The target is a protein from Photorhabdus luminescens subsp. laumondii TTO1, or possibly one domain of it, with this sequence: MINEQDIYERIKQVLANAPRNQYTAELHLQMIKYADELKNITAKDFCEGVGLTQSFGTEFSKMRNLTQRLKTAGLNTDLL

The starting binder is an antibody Fv with these heavy-chain and light-chain variable domains: VH: QVQLVQSGAEVKKPGSSVKVSCKASGGTSIYSLVGWVRQAPGQGLEWMGVIKPINGAADYPQRFQGRVTITADESTATAYMELRSLRSDDTAVYYCARTPPNIVGPDIYAYWGQGTLVTVSS VL: DIQMTQSPSSLSASVGDRVTITCRASDMVYNFLNWYQHKPGEAPKLLIYSASYLQTGVPSRFSGSGSGTDFTLTINNLQPEDFATYYCQQYYGEYVSFGGGTKVEIK

Predicted complex (target, then binder):
Amino acid sequence: MINEQDIYERIKQVLANAPRNQYTAELHLQMIKYADELKNITAKDFCEGVGLTQSFGTEFSKMRNLTQRLKTAGLNTDLL
Amino acid sequence: QVQLVQSGAEVKKPGSSVKVSCKASGGTSIYSLVGWVRQAPGQGLEWMGVIKPINGAADYPQRFQGRVTITADESTATAYMELRSLRSDDTAVYYCARTPPNIVGPDIYAYWGQGTLVTVSS
Amino acid sequence: DIQMTQSPSSLSASVGDRVTITCRASDMVYNFLNWYQHKPGEAPKLLIYSASYLQTGVPSRFSGSGSGTDFTLTINNLQPEDFATYYCQQYYGEYVSFGGGTKVEIK
Repeated sequence: MINEQDIYERIKQVLANAPRNQYTAELHLQMIKYADELKNITAKDFCEGVGLTQSFGTEFSKMRNLTQRLKTAGLNTDLL
Repeated sequence: QVQLVQSGAEVKKPGSSVKVSCKASGGTSIYSLVGWVRQAPGQGLEWMGVIKPINGAADYPQRFQGRVTITADESTATAYMELRSLRSDDTAVYYCARTPPNIVGPDIYAYWGQGTLVTVSS
Repeated sequence: DIQMTQSPSSLSASVGDRVTITCRASDMVYNFLNWYQHKPGEAPKLLIYSASYLQTGVPSRFSGSGSGTDFTLTINNLQPEDFATYYCQQYYGEYVSFGGGTKVEIK
């Protein structure tokens, strides 16, 4: 079981090392990767924890809601 | 509060190079970006590029590719911008700018240095 | 590369007026747009980030709106200290670009 602070640090590292033209794409993938672990976390807390502007709160909610349908379609979030 | 202090004004001849420093104090982060922006007399703001202090990766617009080098020294919290092969139209005020220490990534320049006047004349 | 077109290039207004400045991107930038105020002899100052979010310490008479390619900065109840040049800046693309600026002059 991974806690929220460990998840946030992992996401920070991935974003910081992403190519500039991949920042948003990588962020969306990370939101999907950890959607189940973060199902009870508010968008506000997610943005504060990772270090995102609050404008990304809506994207967090969207990616989290999208994830179950993607898994049903065959996405393995462990491979993200 | 993050503060950025830049090196002093310089007068240069065409064909030479200039290197401007930008020292941060007051709580920086390796996740924040350091950008460089200039303004020539009577002109608007012009982005020159950016560096990620965490890994030293820098990116420059095509206009400055090959002429500008941006570096960062994490141990001194100082970034540098070097512009080579100076021309008279490089006369400008050069600013460094940083993103907030509590965010990762995007170019939201919340903190600015005081500016460095570089004059290029014969 | 994404070009930013601001209009008008300059305007004159009276204290107390509402002024509107527009910025158009040549390609989709979603909400990745900032507004800056710049006065002669000073560093630029961030006013609005992510199209509509007010930066800490900026008076609430400033507001930003828009998304996609068309953006607006509005200054309500214009004050003497608001005469400056205003710049939009996109940060969606690989490279940052600024608009050409709008000079606001107080009558």

Residues are numbered sequentially along each chain. The site includes a target helix bearing Glu9, Lys12, Gln13, Ala16 and Asn17, followed by a loop with Arg20 and Asn21, and then Tyr23. A second target loop, Gly51 to Thr53, leads into helical Gln54, Ser55 and Phe56. The heavy chain mainly covers the first region, and the light chain reaches the second. All structures and binding outcomes here are computed rather than measured.

We begin with heavy-chain D59P, in CDR-H2. The variant's predicted affinity sinks below that of the starting design. Asp59 lies against target Arg20, whereas proline makes no lasting contact, and heavy-chain Val50 also loses touch with the arginine. A thinner set of contacts around Arg20 is a plausible cause. The starting sequence remains the working design.

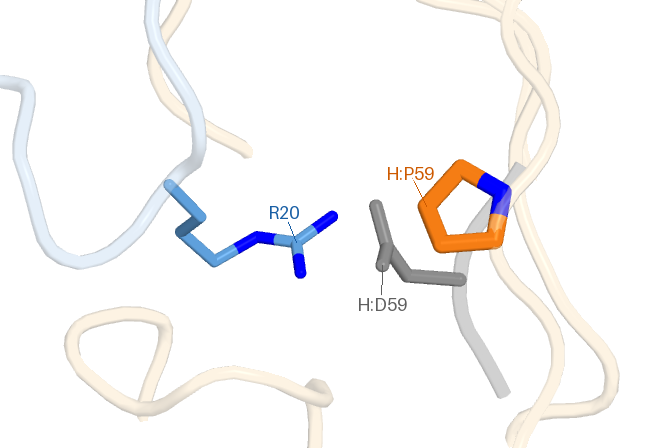
Heavy-chain D59P beside target Arg20, with the old side chain gray, the new one orange and target residues blue. The close-ups each come from a single predicted structure, whose polar contacts are dashed; the text goes by what most predictions agree on, which may be fewer bonds.

The next step is heavy-chain I54V, also in CDR-H2. This variant seems, in the model, to bind about as strongly as the working design. Isoleucine rests on target Ala16, which the shorter valine only grazes. Contacts around target Arg20 also rearrange, with heavy-chain Asp59 forming a salt bridge, so gains may offset losses. Ile54 stays.

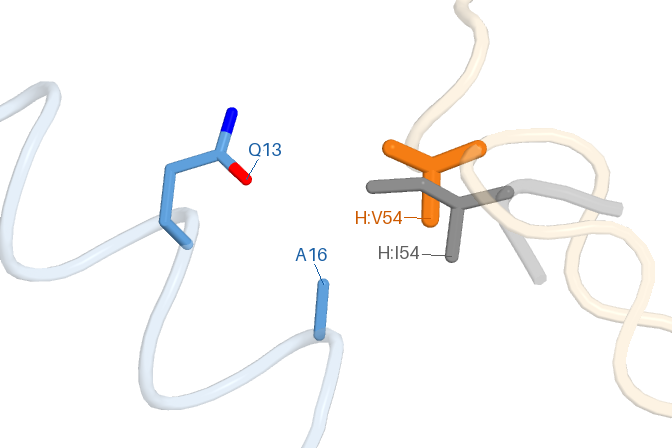
Heavy-chain I54V with target Gln13 and Ala16.

Heavy-chain I103L, in CDR-H3, is paired with light-chain S50D, in CDR-L2. As a result, affinity is predicted to be gained. Ile103 only brushes target Gly51, but leucine, which branches farther from the backbone, settles against Leu52 and Thr53. Ser50 hydrogen-bonds to target Ser55 alone, while aspartate fits against both Thr53 and Ser55 and hydrogen-bonds to each. Heavy-chain Pro106 also shifts from target Tyr23 to Phe56. This step cannot divide the credit between the mutations, and both enter the working design.

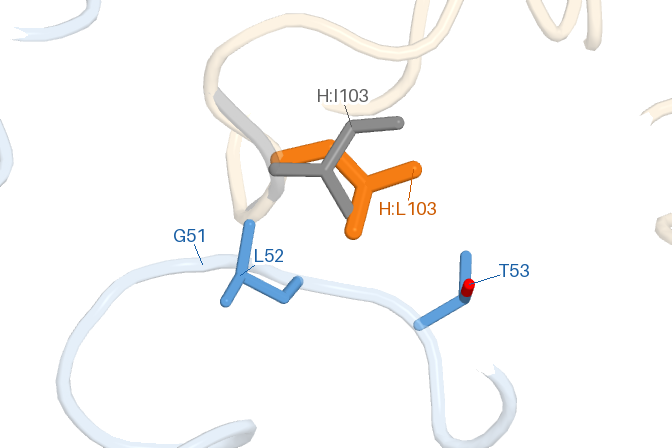
Heavy-chain I103L with target Gly51, Leu52 and Thr53.

With heavy-chain D107N, in CDR-H3, predicted affinity falls far below that of the working design. Asp107 forms a salt bridge with target Arg20. Asparagine is similar in size but neutral, and offers only a hydrogen bond. New hydrogen bonds to Arg20 from the backbone of light-chain Tyr91 and Gly93 do not compensate. The charge itself appears to matter, and Asp107 is retained.

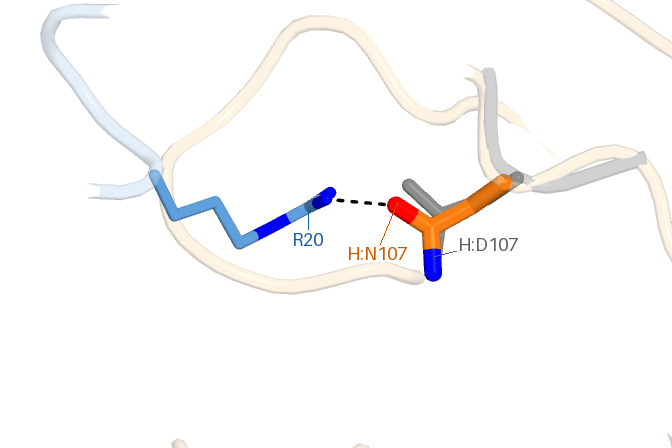
Heavy-chain D107N with target Arg20.

Heavy-chain L33P, in CDR-H1, is combined with the reversion L103I in the same chain. The variant is predicted to bind much less strongly than the working design. Proline gives up the faint contact of Leu33 with target Arg20, and Ile103 keeps target Thr53 but loses Leu52. Heavy-chain Tyr31 also loses its hydrogen bond to target Gln13. Proline may distort CDR-H1, though either mutation could contribute, and neither is kept.

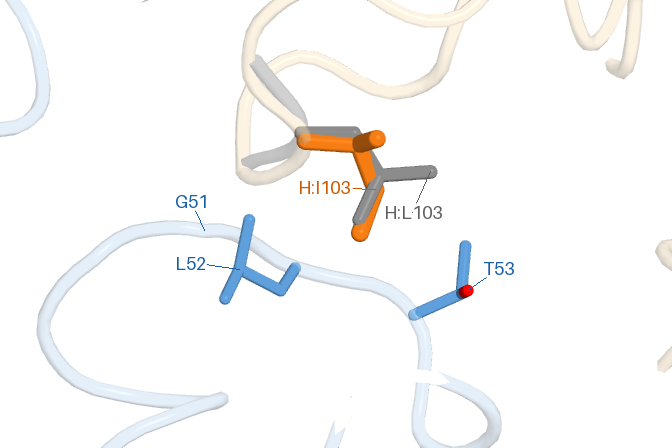
Heavy-chain L103I with target Gly51, Leu52 and Thr53.

As a result of heavy-chain P53T, in CDR-H2, predicted affinity is neither gained nor lost. Neither proline nor threonine makes a lasting contact with the target, which suggests that this side chain has little direct role in recognition. Pro53 stays.

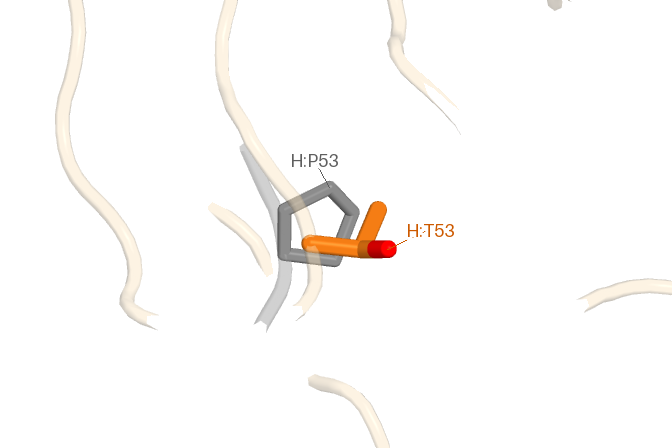
Heavy-chain P53T, with no target residue near enough to draw.

For light-chain F32Y, in CDR-L1, computed affinity stays level with the working design. Both aromatic rings lie against target Phe56, and the added hydroxyl gains no hydrogen bond to the target. The ring seems to be the useful part, and Phe32 remains.

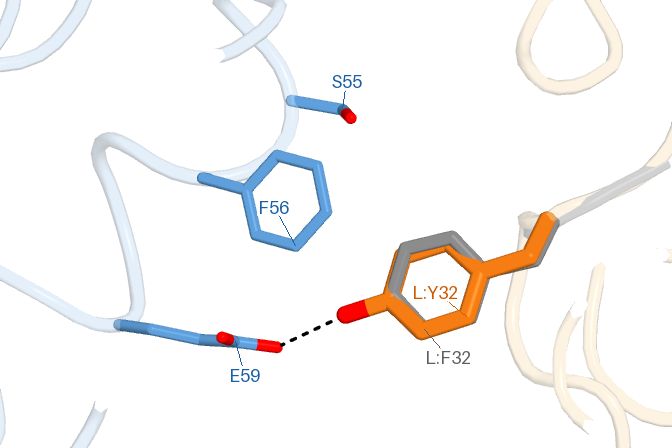
Light-chain F32Y with target Ser55, Phe56 and Glu59.

The following step joins heavy-chain D59I and L103K. In the model, this variant binds less strongly than the working design. Ile59 still touches target Arg20 but has no negative charge to complement it. Lys103 trades target Thr53 for Gly51 and brings a charge near hydrophobic Leu52, while heavy-chain Pro106 loses target Phe56. Either mutation might be responsible, and both are discarded.

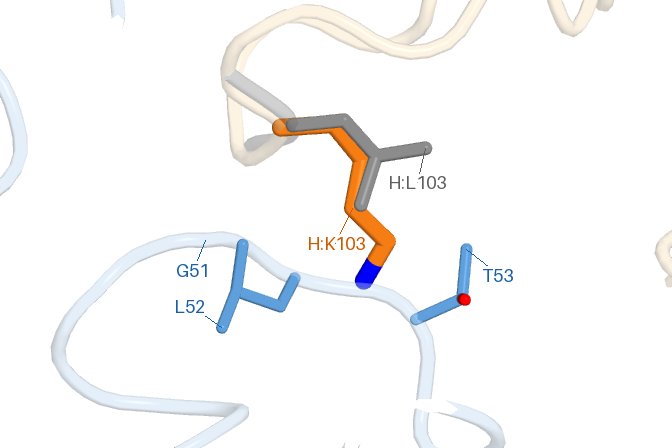
Heavy-chain L103K with target Gly51, Leu52 and Thr53.

Light-chain Y53Q, in CDR-L2, is expected to bring neither a gain nor a loss of affinity. By this stage Tyr53 only skims target Gln54 and Ser55, so little is surrendered when glutamine fails to engage them. Light-chain Phe32 gains contact with target Ser55 as light-chain Tyr49 loses Thr53. The working design is unchanged.

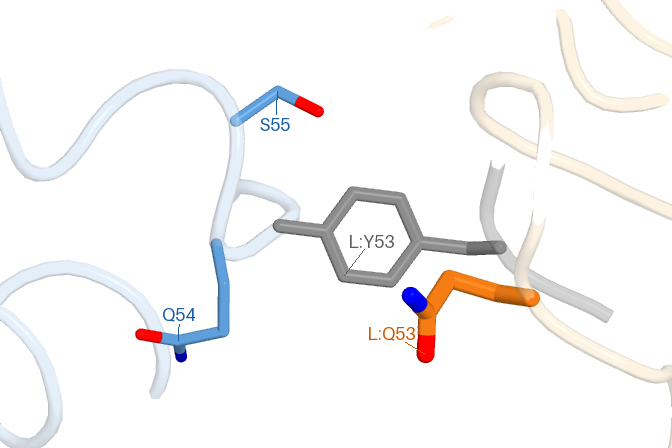
Light-chain Y53Q with target Gln54 and Ser55.

The predicted affinity of the heavy-chain Y31K variant, altered in CDR-H1, sinks far below that of the working design. Tyr31 lies across target Lys12 and Ala16 and hydrogen-bonds to Gln13. Lysine holds none of these contacts, and heavy-chain Val104 loses target Ala16 as well. A broad ring with a polar tip probably suits this helix better than a flexible chain whose charge could repel Lys12. Tyr31 is kept.

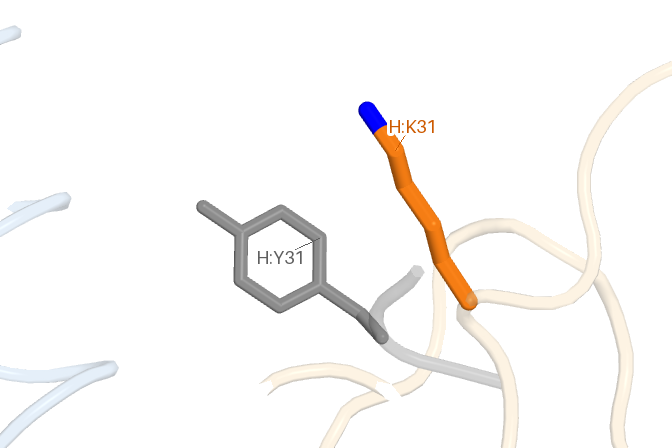
Heavy-chain Y31K, with the previous binder overlaid on the new pose and no target residue near enough to draw.

With light-chain D50G, the modelled antibody seems to bind less strongly than the working design. Glycine has no side chain, so the hydrogen bonds and close fit to target Thr53 and Ser55 disappear. Because Leu103 remains in the heavy chain, this step shows that the aspartate contributes in its own right, at least relative to glycine. Asp50 stays.

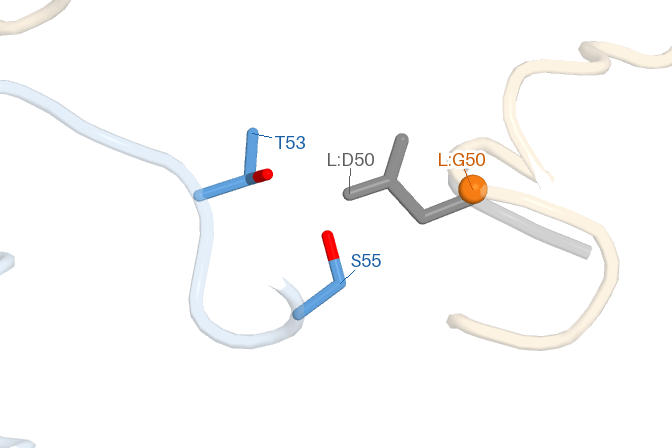
Light-chain D50G with target Thr53 and Ser55.

As a result of light-chain Y49F, in the framework just before CDR-L2, predicted affinity is essentially unchanged. Phenylalanine rests against target Thr53 as tyrosine does, so the hydroxyl appears dispensable. The working design keeps Tyr49.

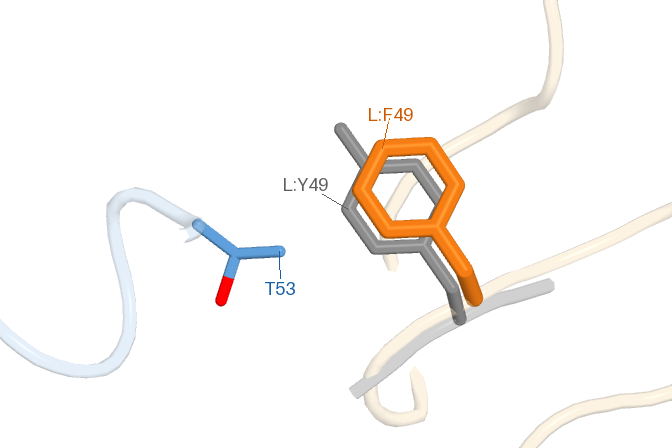
Light-chain Y49F with target Thr53.

For light-chain V96I, in CDR-L3, computed affinity stays level with the working design. Valine is only just in reach of target Arg20, and the extra carbon of isoleucine does not deepen that contact. Val96 remains.

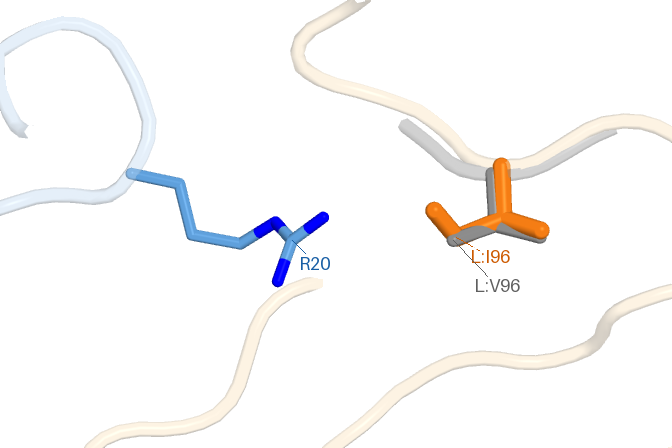
Light-chain V96I with target Arg20.

The light-chain N31F variant, altered in CDR-L1, is predicted to bind more strongly than the working design. Asn31 scarcely meets target Ser55, whereas phenylalanine lies against both Ser55 and Phe56. It joins light-chain Phe32 at the target's aromatic ring, and the likely benefit is burial of more nonpolar surface. Phe31 is carried forward.

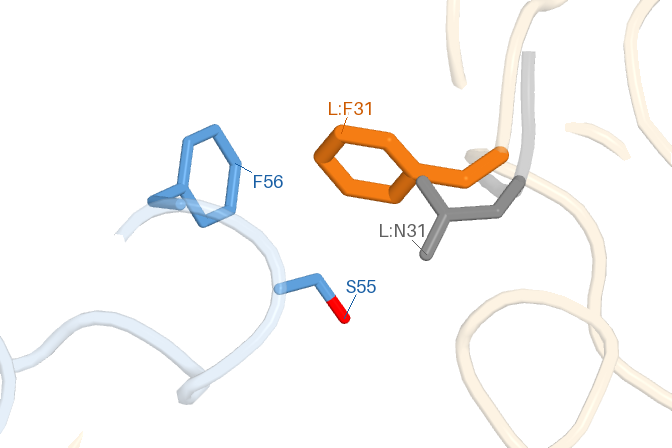
Light-chain N31F with target Ser55 and Phe56.

As a result of heavy-chain P106L, in CDR-H3, affinity is predicted to be gained. Proline contacts only target Phe56, but leucine reaches Tyr23, Leu52 and Phe56 together. These residues offer a hydrophobic patch, which a longer, branched nonpolar side chain presumably fills more completely. Leu106 enters the working design.

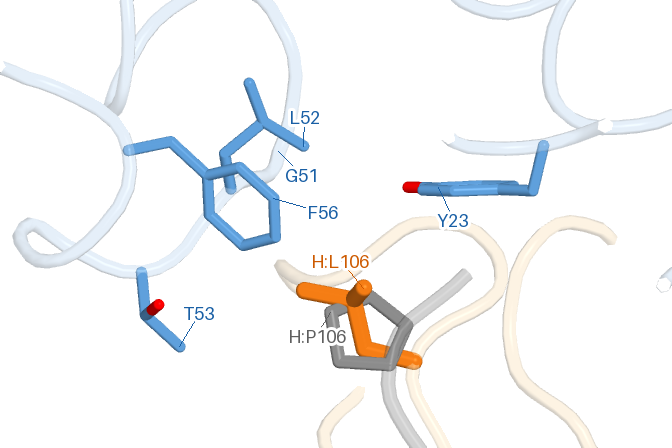
Heavy-chain P106L with target Tyr23, Gly51, Leu52, Thr53 and Phe56.

With light-chain D50Y, predicted affinity drops far below that of the working design. Tyrosine still touches target Ser55, but it loses Thr53 and both of the aspartate's hydrogen bonds. Heavy-chain Leu106 also parts from target Leu52, suggesting that the bulky ring disturbs the neighboring fit. Taken with the glycine result, this points to a need for a compact hydrogen-bonding side chain. Asp50 is retained.

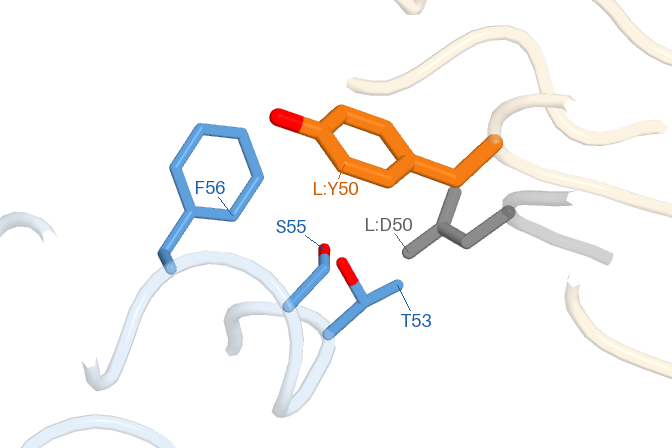
Light-chain D50Y with target Thr53, Ser55 and Phe56.

In the model, the light-chain E94L variant, altered in CDR-L3, binds about as strongly as the working design. Both residues touch target Asn21 and hydrogen-bond to Arg20 through their own backbone, which may explain why the side chain can vary. Leucine adds some contact with Arg20 to no evident advantage, so Glu94 stays.

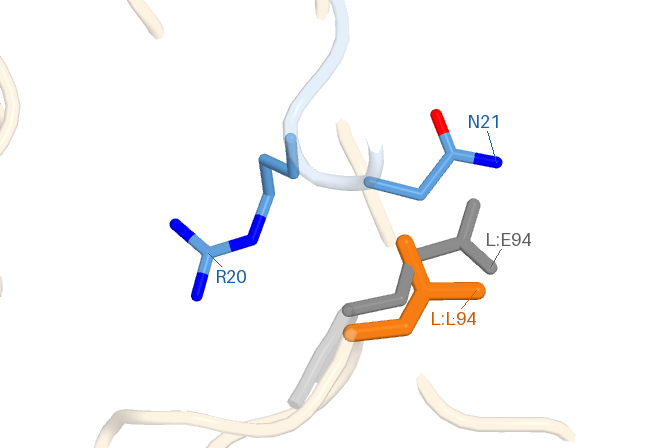
Light-chain E94L with target Arg20 and Asn21.

As a result of heavy-chain L106K, affinity is predicted to be lost. Lysine keeps contact with target Tyr23 but gives up Leu52 and Phe56, and its positive charge lies close to target Arg20. Poorer hydrophobic contact and charge repulsion probably both count against it. Leu106 remains.

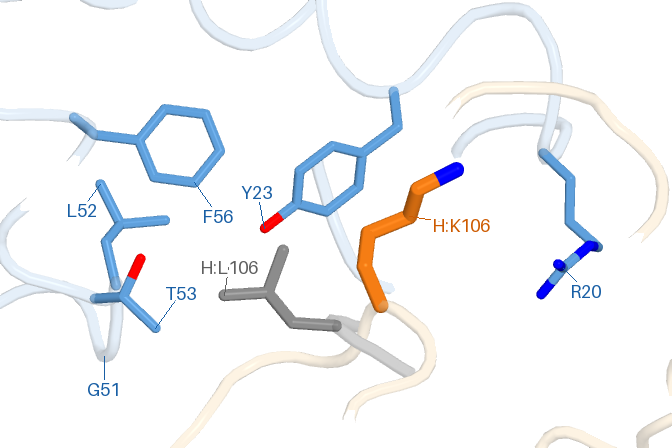
Heavy-chain L106K with target Arg20, Tyr23, Gly51, Leu52, Thr53 and Phe56.

The best design overall carries heavy-chain I103L and P106L with light-chain N31F and S50D. It is predicted to bind far more strongly than the starting antibody, and its interface is modelled with confidence. Its sequences are: VH: QVQLVQSGAEVKKPGSSVKVSCKASGGTSIYSLVGWVRQAPGQGLEWMGVIKPINGAADYPQRFQGRVTITADESTATAYMELRSLRSDDTAVYYCARTPPNLVGLDIYAYWGQGTLVTVSS VL: DIQMTQSPSSLSASVGDRVTITCRASDMVYFFLNWYQHKPGEAPKLLIYDASYLQTGVPSRFSGSGSGTDFTLTINNLQPEDFATYYCQQYYGEYVSFGGGTKVEIK

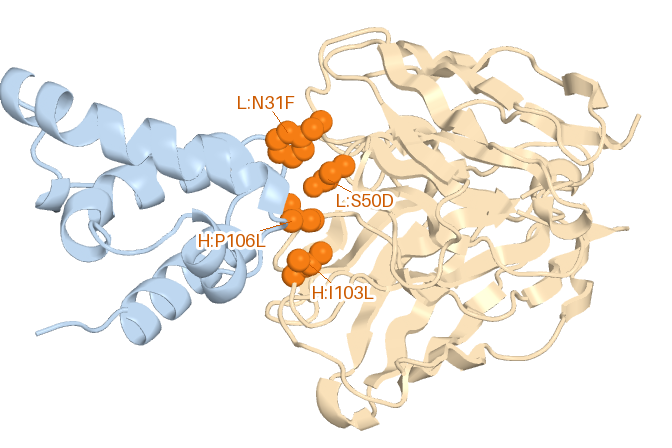
The final complex, with the target pale blue, the binder pale orange and side chains that differ from the start as orange spheres.

For this target, the predictions favor a binder that holds the first helix and Arg20 while covering the hydrophobic surface around Tyr23, Leu52 and Phe56. Heavy-chain Tyr31 supplies a ring and hydrogen bonds along the helix, and heavy-chain Asp107 supplies the negative charge for Arg20. The hydrophobic surface is best served by leucine at heavy-chain 106 and aromatic rings at light-chain 31 and 32. Leucine is also preferred at heavy-chain 103, although it was only ever changed alongside another position. Target Thr53 and Ser55 call for a compact hydrogen-bond acceptor, such as aspartate, at light-chain 50. Heavy-chain Lys52, Asn55 and Val104 also hydrogen-bond to the target, but their importance is untested.

The predictions disfavor lysine at heavy-chain 31 or 106, near the target's own positive charges, as well as neutralizing heavy-chain Asp107, placing proline at heavy-chain 59, and either removing or greatly enlarging the side chain at light-chain 50. Heavy-chain 53 and 54 and light-chain 49, 53, 94 and 96 tolerate the substitutions tried, with no predicted benefit.